# Shaping a minibinder interface against a glyoxalase family protein

The starting design was a helical minibinder of 74 residues, modelled against a glyoxalase family protein from Nocardioidaceae. All structures and binding outcomes described here were predicted by computer, and none was measured.

Target sequence: MGTLNPYISFNGQAKEALEFYSSVLGGKVEIMTFGDMPEMGAPAEATDQVMHGSLTFDDGRVLMASDTPPGMDYVAPTAGVTIAVTSSDPADHEIYADQFAKLSEGGTAGMPFDLAPWGDYFGQFDDKFGVSWMFDVAGPESAPA

Starting binder sequence: GLNPRAQRLLRENPGIRRIAEEAARQLRSGREREFFEGAVEWFAERHPGIAPSRQEFYFRNMMDAFLAFVERQR

This is the structural model for those sequences.
Amino acid sequence: MGTLNPYISFNGQAKEALEFYSSVLGGKVEIMTFGDMPEMGAPAEATDQVMHGSLTFDDGRVLMASDTPPGMDYVAPTAGVTIAVTSSDPADHEIYADQFAKLSEGGTAGMPFDLAPWGDYFGQFDDKFGVSWMFDVAGPESAPA
Amino acid sequence: GLNPRAQRLLRENPGIRRIAEEAARQLRSGREREFFEGAVEWFAERHPGIAPSRQEFYFRNMMDAFLAFVERQR
């Protein structure tokens, strides 16, 4: 049995980012720092950096993160990757609108969360850590027949 | 035709034309021109906060979300 999960690299902000996402989306944060594994021999300046972190939701979804190890170049997320928060249930519209507003705070403006021509509510932004998000929820007329 | 805001968008970001034309072809609807013009105009009205360097990326995300919607209806 295996899983497929997004894994996001940060440059010292992984713990802050996971806690922020948890505060908006829910879920439980677990963090292992380089300092928690002294056998790995990390430099003193890296002991608080995240070696592995996760945000786990009740339904089993997991978002993973780490900080770039010492001595490696940080590579920001590529333009080709976006985390999609989606639902086929129009009742999720109000929750998604609230989460969209909160996650986008301090980030880069994108497309407002609004009814798209195909019938879903759709919006997108880069958050304050540079992570790309989009939200898509079924609207009243896009529900399955 | 495209409205002036959409025409400016395509002049400033020719990659958006390519993305819209490819998405329209994937629909195989017989309404490819109508779809192309509508998508570009809708985006042009909603992108004012998007930095020019990010516009193609956001437009591609929008087209992908639309194509996913179409697949869900089949």

The binder's fourth helix lay across the target's strands and adjoining loops. Its first part, including Arg54, Tyr58 and Asn61, faced a polar patch around target Thr82, Gln124 and Asp126. Further along, binder Met62, Ala65, Phe66 and Phe69 covered a hydrophobic patch around target Trp118 and Phe122. The third helix ran alongside, placing Trp42 and Phe43 against target Met111.

Each mutant was made from, and compared with, the working design, meaning the best design up to that point.

## The hydrophobic patch and its polar neighbors

The binder carrying Trp42Leu was predicted to fall far short of the working design. The tryptophan had spread its indole over target Met111, Ala116 and Pro117, whereas the mutant could not be placed reliably on the target. Leucine is hydrophobic too, but was probably too small to span this surface.

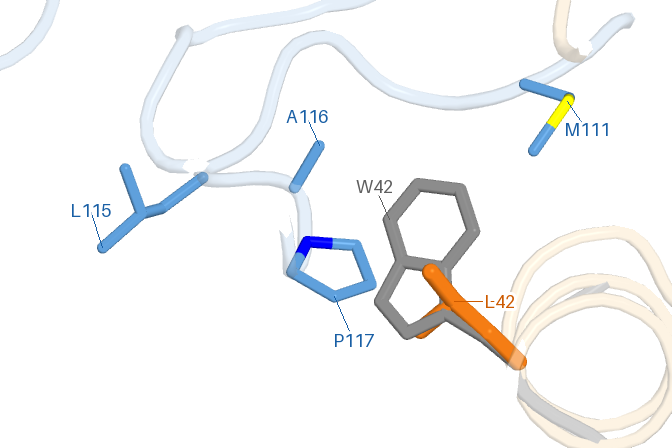
Trp42Leu is overlaid on the earlier pose near target Met111, Ala116 and Pro117, with the old side chain gray, the new one orange and target residues blue. Each close-up shows one of several predicted models, with close polar atoms joined by dashes; the text counts only contacts that most of the models share.

With Arg54Leu, Tyr58Leu and Met62Leu, the binder was expected to bind far less tightly. Arg54 had formed a salt bridge with target Asp126, Tyr58 had hydrogen-bonded to the same aspartate, and Met62 had nestled among target Met111, Trp118 and Phe122. No dependable complex emerged. Removing the aspartate's polar partners was a plausible cause, although the mutations were not separated here.

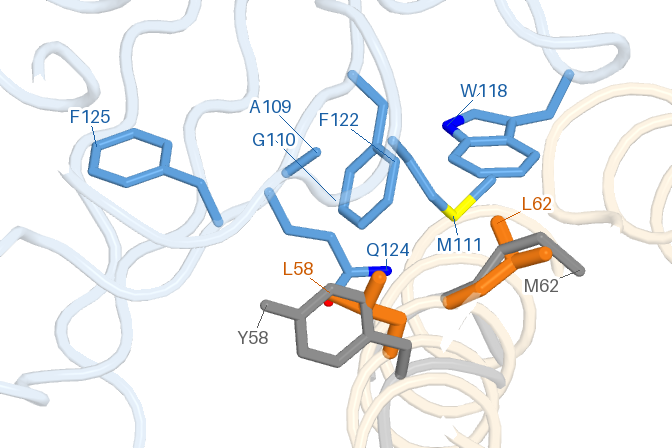
Tyr58Leu and Met62Leu are overlaid on the earlier pose near target Met111, Trp118, Phe122 and Gln124.

Phe57Tyr, Phe66Ala and Arg72Leu together appeared highly unfavorable to predicted binding. Phe57 had rested on target Ala79, Gly80 and Ser132, Phe66 had leaned on target Trp118, and Arg72 had paired with target Asp120. The mutant's placement was uncertain, and the added hydroxyl, the missing ring or the lost charge could each have contributed.

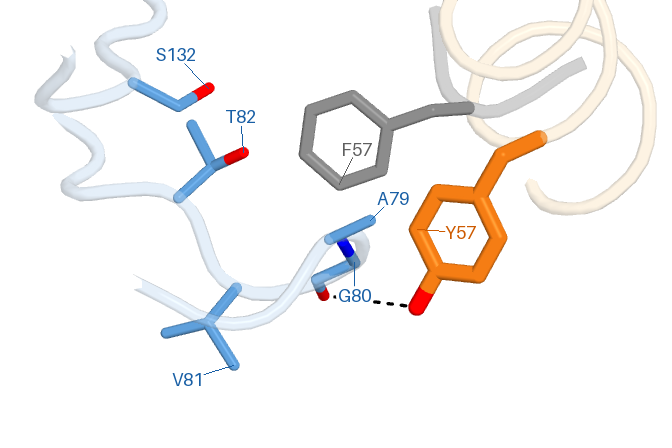
Phe57Tyr is shown beside target Ala79, Gly80 and Ser132.

The Trp42Ile mutant greatly underperformed the working design in modelled binding. Like the leucine mutant, it found no convincing position on the target. The shared result suggested that target Met111, Ala116 and Pro117 suited a broad, flat ring better than a compact aliphatic group.

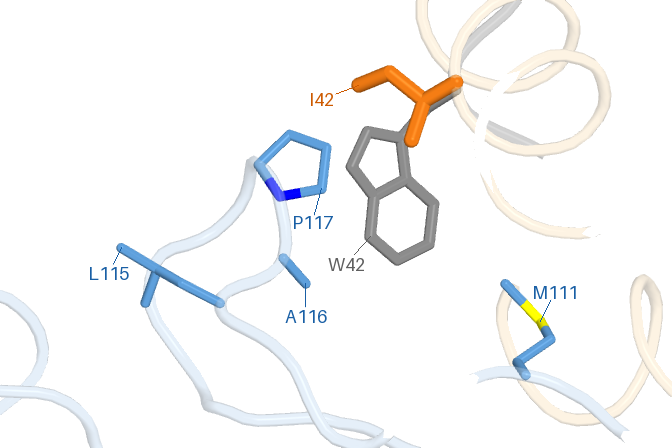
Trp42Ile is overlaid on the earlier pose near target Met111, Ala116 and Pro117.

With Asn61Val, much weaker binding was expected. The asparagine had hydrogen-bonded to target Thr82 and Gln124 while touching Met134. Valine's side chain cannot make such bonds, which may explain why the mutant lacked a well-defined binding mode.

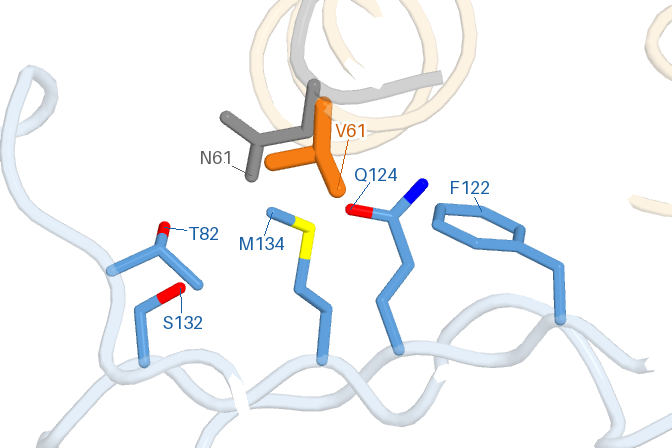
Asn61Val is overlaid on the earlier pose near target Thr82, Gln124 and Met134.

Arg54His seemed very detrimental to computed binding. The mutant could not be positioned with confidence. Histidine is shorter than arginine and mostly uncharged at neutral pH, so it was probably a poor substitute in the salt bridge to target Asp126.

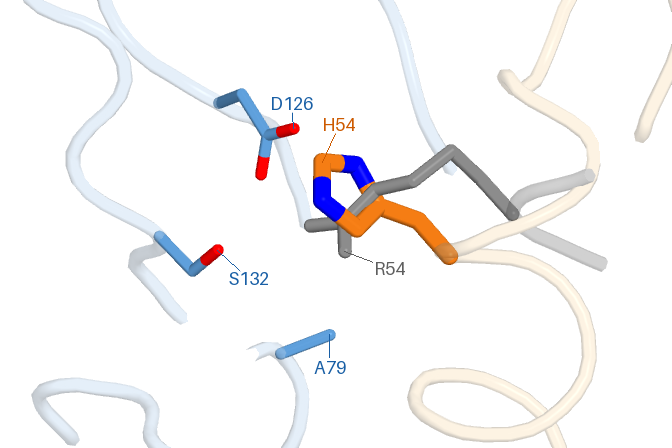
Arg54His is shown beside target Ala79, Asp126 and Ser132.

The binder carrying Met62Tyr was predicted to underperform the working design. Flexible methionine had fitted among target Met111, Trp118 and Phe122, where a rigid ring with a polar tip may have been hard to accommodate. There was no trustworthy mutant complex to confirm this.

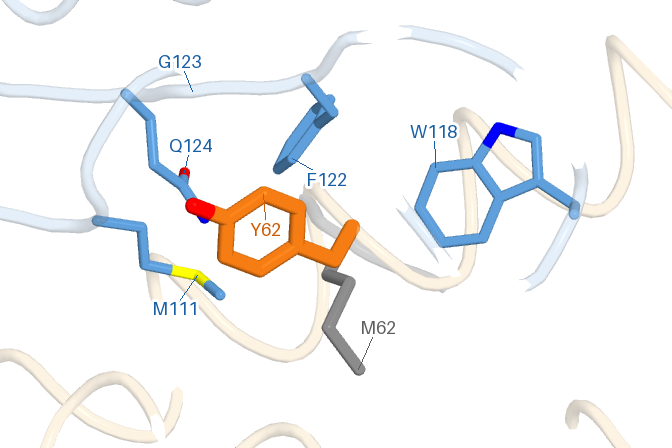
Met62Tyr is overlaid on the earlier pose near target Met111, Trp118 and Phe122.

With Tyr58Gln, the binder was expected to hold far less tightly. Tyrosine had combined packing against target Gly110, Gln124 and Phe125 with hydrogen bonds to both the side chain and backbone of Asp126. The mutant's position was unresolved, but glutamine, though polar, presumably could not replace the ring's surface and reach.

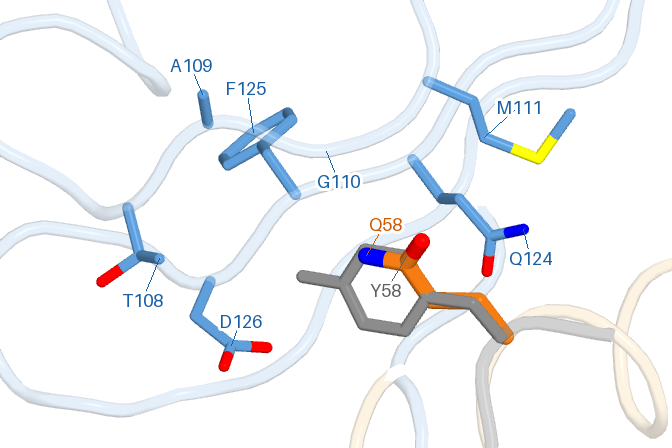
Tyr58Gln is overlaid on the earlier pose near target Gly110, Gln124, Phe125 and Asp126.

Phe69Glu appeared strongly unfavorable to predicted binding. The phenylalanine had lain against target Trp118, and no reliable arrangement was found for the mutant. Glutamate removed an aromatic partner and may also have been repelled by nearby target Asp120. The starting sequence therefore remained the working design.

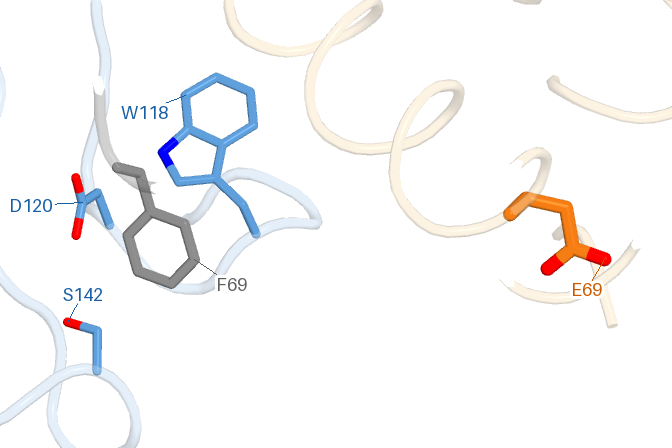
Phe69Glu is overlaid on the earlier pose near target Trp118, Asp120 and Ser142.

## Around target Met111 and Trp118

The binder carrying Phe35Leu was predicted to outperform the working design by a wide margin. Phe35, in the third helix, had made no persistent target contact, and leucine only grazed target Pro117 and Trp118. Elsewhere, binder Trp42 gained contact with target Trp118, while binder Ile50 lost contact with target Gly110. Leucine's own light touch hardly explained so large an effect, but the smaller residue may have let the helix settle more closely against the loop. This mutant became the working design.

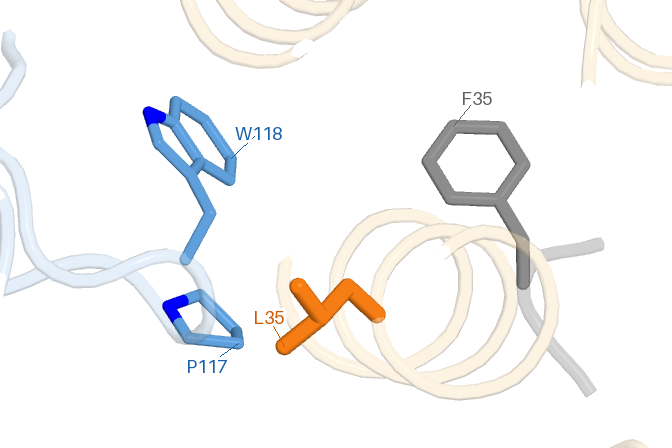
Phe35Leu is shown near target Pro117 and Trp118, with the old binder overlaid on the new pose.

With Phe43Ser, the binder was expected to bind about as tightly. The ring had rested on target Met111, which serine scarcely reached, so this contact apparently contributed little. The mutation was not kept.

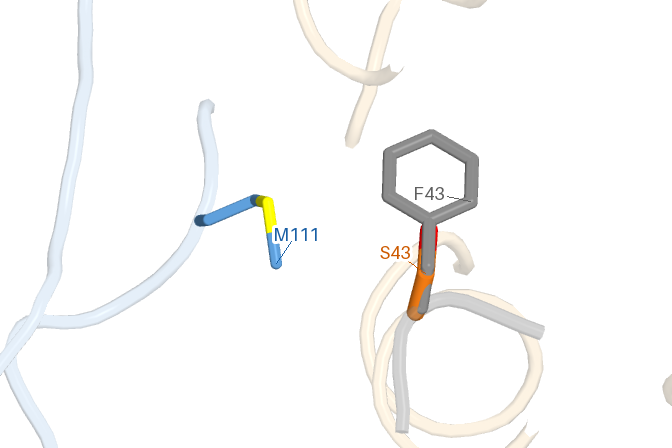
Phe43Ser is shown beside target Met111.

Met62Leu, now made alone, seemed inconsequential for modelled binding. Leucine preserved the packing against target Trp118 and Phe122, while binder Trp42 exchanged its contact with target Trp118 for one with Leu115. This hinted that the earlier triple-leucine mutant had suffered mainly at positions 54 or 58, although it had also lacked Phe35Leu. Methionine was retained.

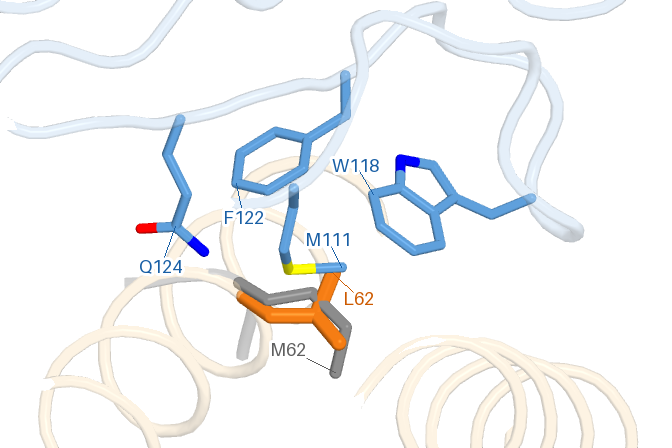
Met62Leu is shown among target Met111, Trp118, Phe122 and Gln124.

The Phe66His mutant fell below the working design in predicted binding. Histidine still touched target Trp118, and binder Ala51 and Tyr58 gained hydrogen bonds to target Ala109 and Thr108, respectively, while binder Phe69 lost contact with target Ser142. The smaller, more polar ring was probably a poorer cover for the target's indole, and Phe66 stayed.

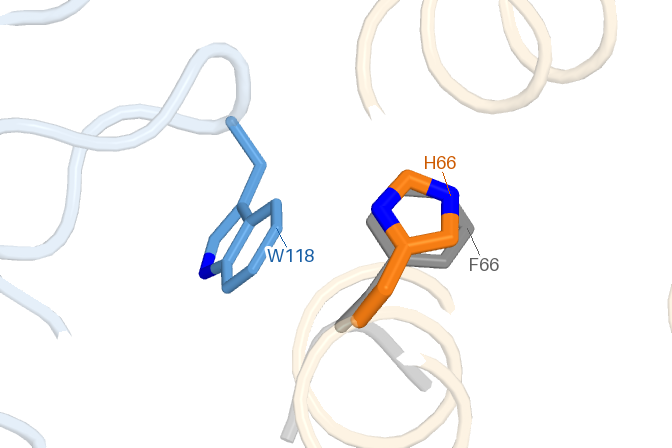
Phe66His is shown beside target Trp118.

## The flanking loops and target Asp126

With Gly38Ala, Arg46Phe and Phe57Lys, the binder was expected to bind more tightly. In the third helix, Ala38 pressed against target Pro117, which glycine had only brushed. Phe46 covered target Met111 and Pro112, replacing arginine's faint contacts with Met111 and Asp114. In the fourth helix, Lys57 kept contact with target Ala79 and traded the ring's other packing for hydrogen bonds to Ser132 and the backbones of Ala79 and Val81.

Binder Ile50 also regained target Gly110, Arg54 added packing against target Asp126, and Tyr58 hydrogen-bonded to target Thr108, while Trp42 lost a contact with target Asp114. Both fuller hydrophobic cover and better polar pairing plausibly helped, but no mutation could be credited alone. All three entered the working design.

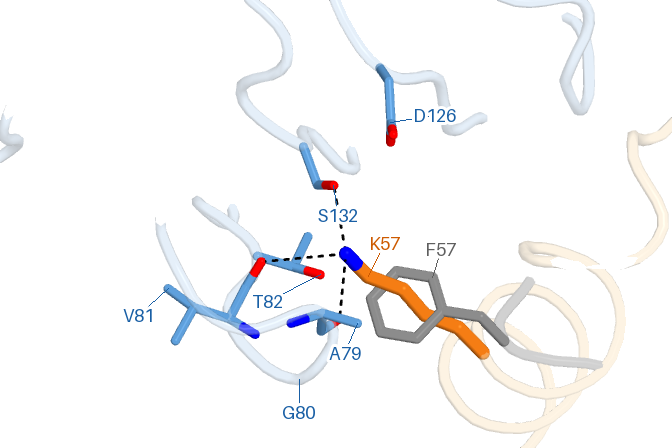
Phe57Lys is shown near target Ala79, Val81, Asp126 and Ser132.

Ala39Thr, Phe46Met and Tyr58Pro together appeared highly unfavorable to computed binding. Thr39 touched target Trp118 as alanine had, and Met46 kept target Pro112 but lost Met111. Pro58 only skimmed target Met111 and Gln124, making none of tyrosine's hydrogen bonds. The salt bridge to target Asp126 passed from binder Arg54 to Lys57, which lost its bond to target Ala79. Proline, which also disrupts helices, was the likeliest culprit, though it was not tested alone. The set was discarded.

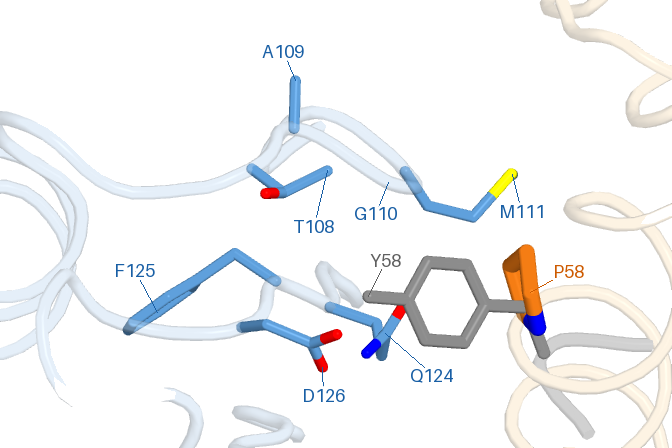
Tyr58Pro is shown near target Thr108, Met111, Gln124 and Asp126.

The binder carrying Trp42Tyr, Tyr58Lys and Phe69Tyr was predicted to underperform the working design. Tyr42 still covered target Met111, Ala116 and Pro117 but no longer reached Trp118 or Phe122. Lys58 formed a salt bridge with target Asp126 while giving up Thr108 and Gly110. Tyr69 kept its packing and added a hydrogen bond to the backbone of target Trp118. The new polar contacts apparently did not repay the losses, and none of these mutations was kept.

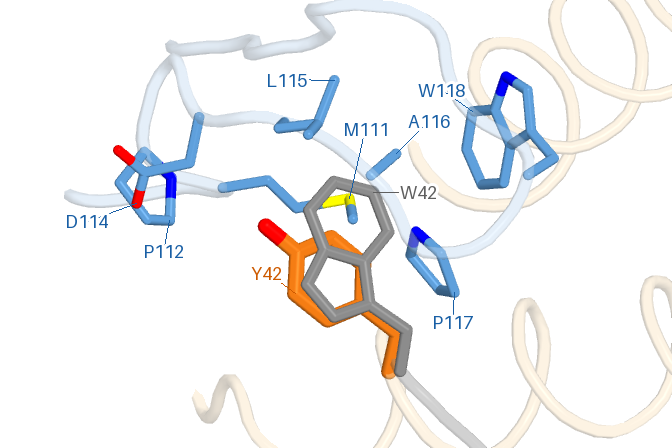
Trp42Tyr is shown near target Met111, Ala116, Pro117 and Trp118.

With Ala51Pro, binding was expected to stay about the same. This binder loop position had lacked a lasting target contact, and proline came to rest on target Thr108. The added contact seemed too peripheral to matter, so alanine remained.

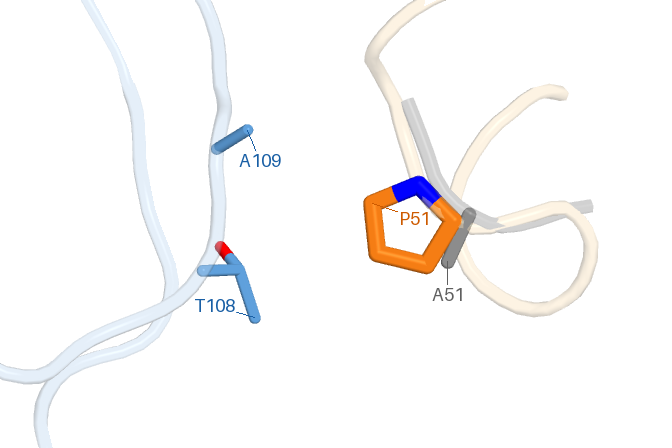
Ala51Pro is shown beside target Thr108 and Ala109.

Arg54Met, Tyr58Arg and Met62Leu together seemed unfavorable to predicted binding. Met54 still touched target Asp126, but the salt bridge now came from Arg58. That arginine also bonded to the backbones of target Thr108 and Ala109, yet lacked tyrosine's contact with Phe125. Leu62 kept methionine's partners, and binder Ile50 lost target Gly110. Because Met62Leu had been neutral earlier, the cost probably lay at position 54, position 58 or both. The working design was left unchanged.

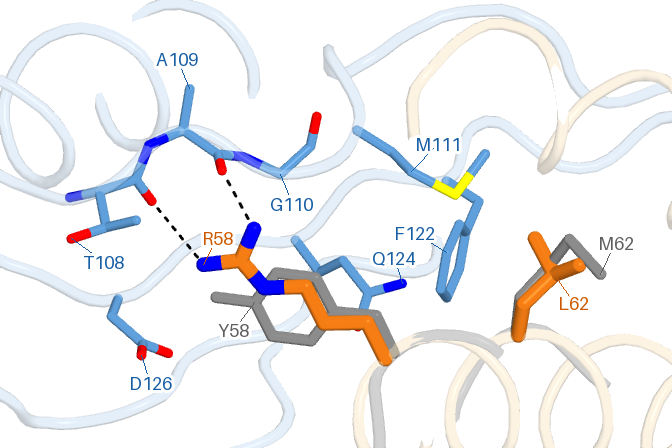
Tyr58Arg and Met62Leu are shown near target Thr108, Ala109, Phe122, Gln124 and Asp126.

## The interface as a whole

The best design carried Phe35Leu, Gly38Ala, Arg46Phe and Phe57Lys, and was predicted to bind far better than the starting design.

Final binder sequence: GLNPRAQRLLRENPGIRRIAEEAARQLRSGRERELFEAAVEWFAEFHPGIAPSRQEKYFRNMMDAFLAFVERQR

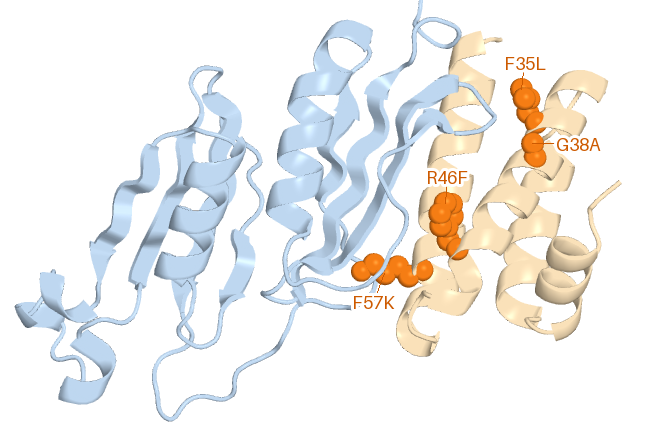
The final complex is shown with the target pale blue, the binder pale orange and the side chains that differ from the start as orange spheres.

Over the target's hydrophobic surface, from Met111 to Phe122, the predictions favored broad nonpolar cover: tryptophan at binder position 42, phenylalanines at 66 and 69, and methionine or leucine at 62. Leucine in place of phenylalanine at 35 gave a large computed gain with little direct contact. Alanine at 38 and phenylalanine at 46 were favored as a set with lysine at 57, whereas positions 43 and 51 tolerated the substitutions tried.

On the polar side, the predictions favored specific partners: binder Arg54 for target Asp126, Tyr58 for both ring packing and hydrogen bonding, and Asn61 for target Thr82 and Gln124. They argued against replacing those residues, against small aliphatic side chains at 42 or tyrosine at 62, and against histidine at 66 or glutamate at 69, where target Trp118 appeared to prefer hydrophobic rings.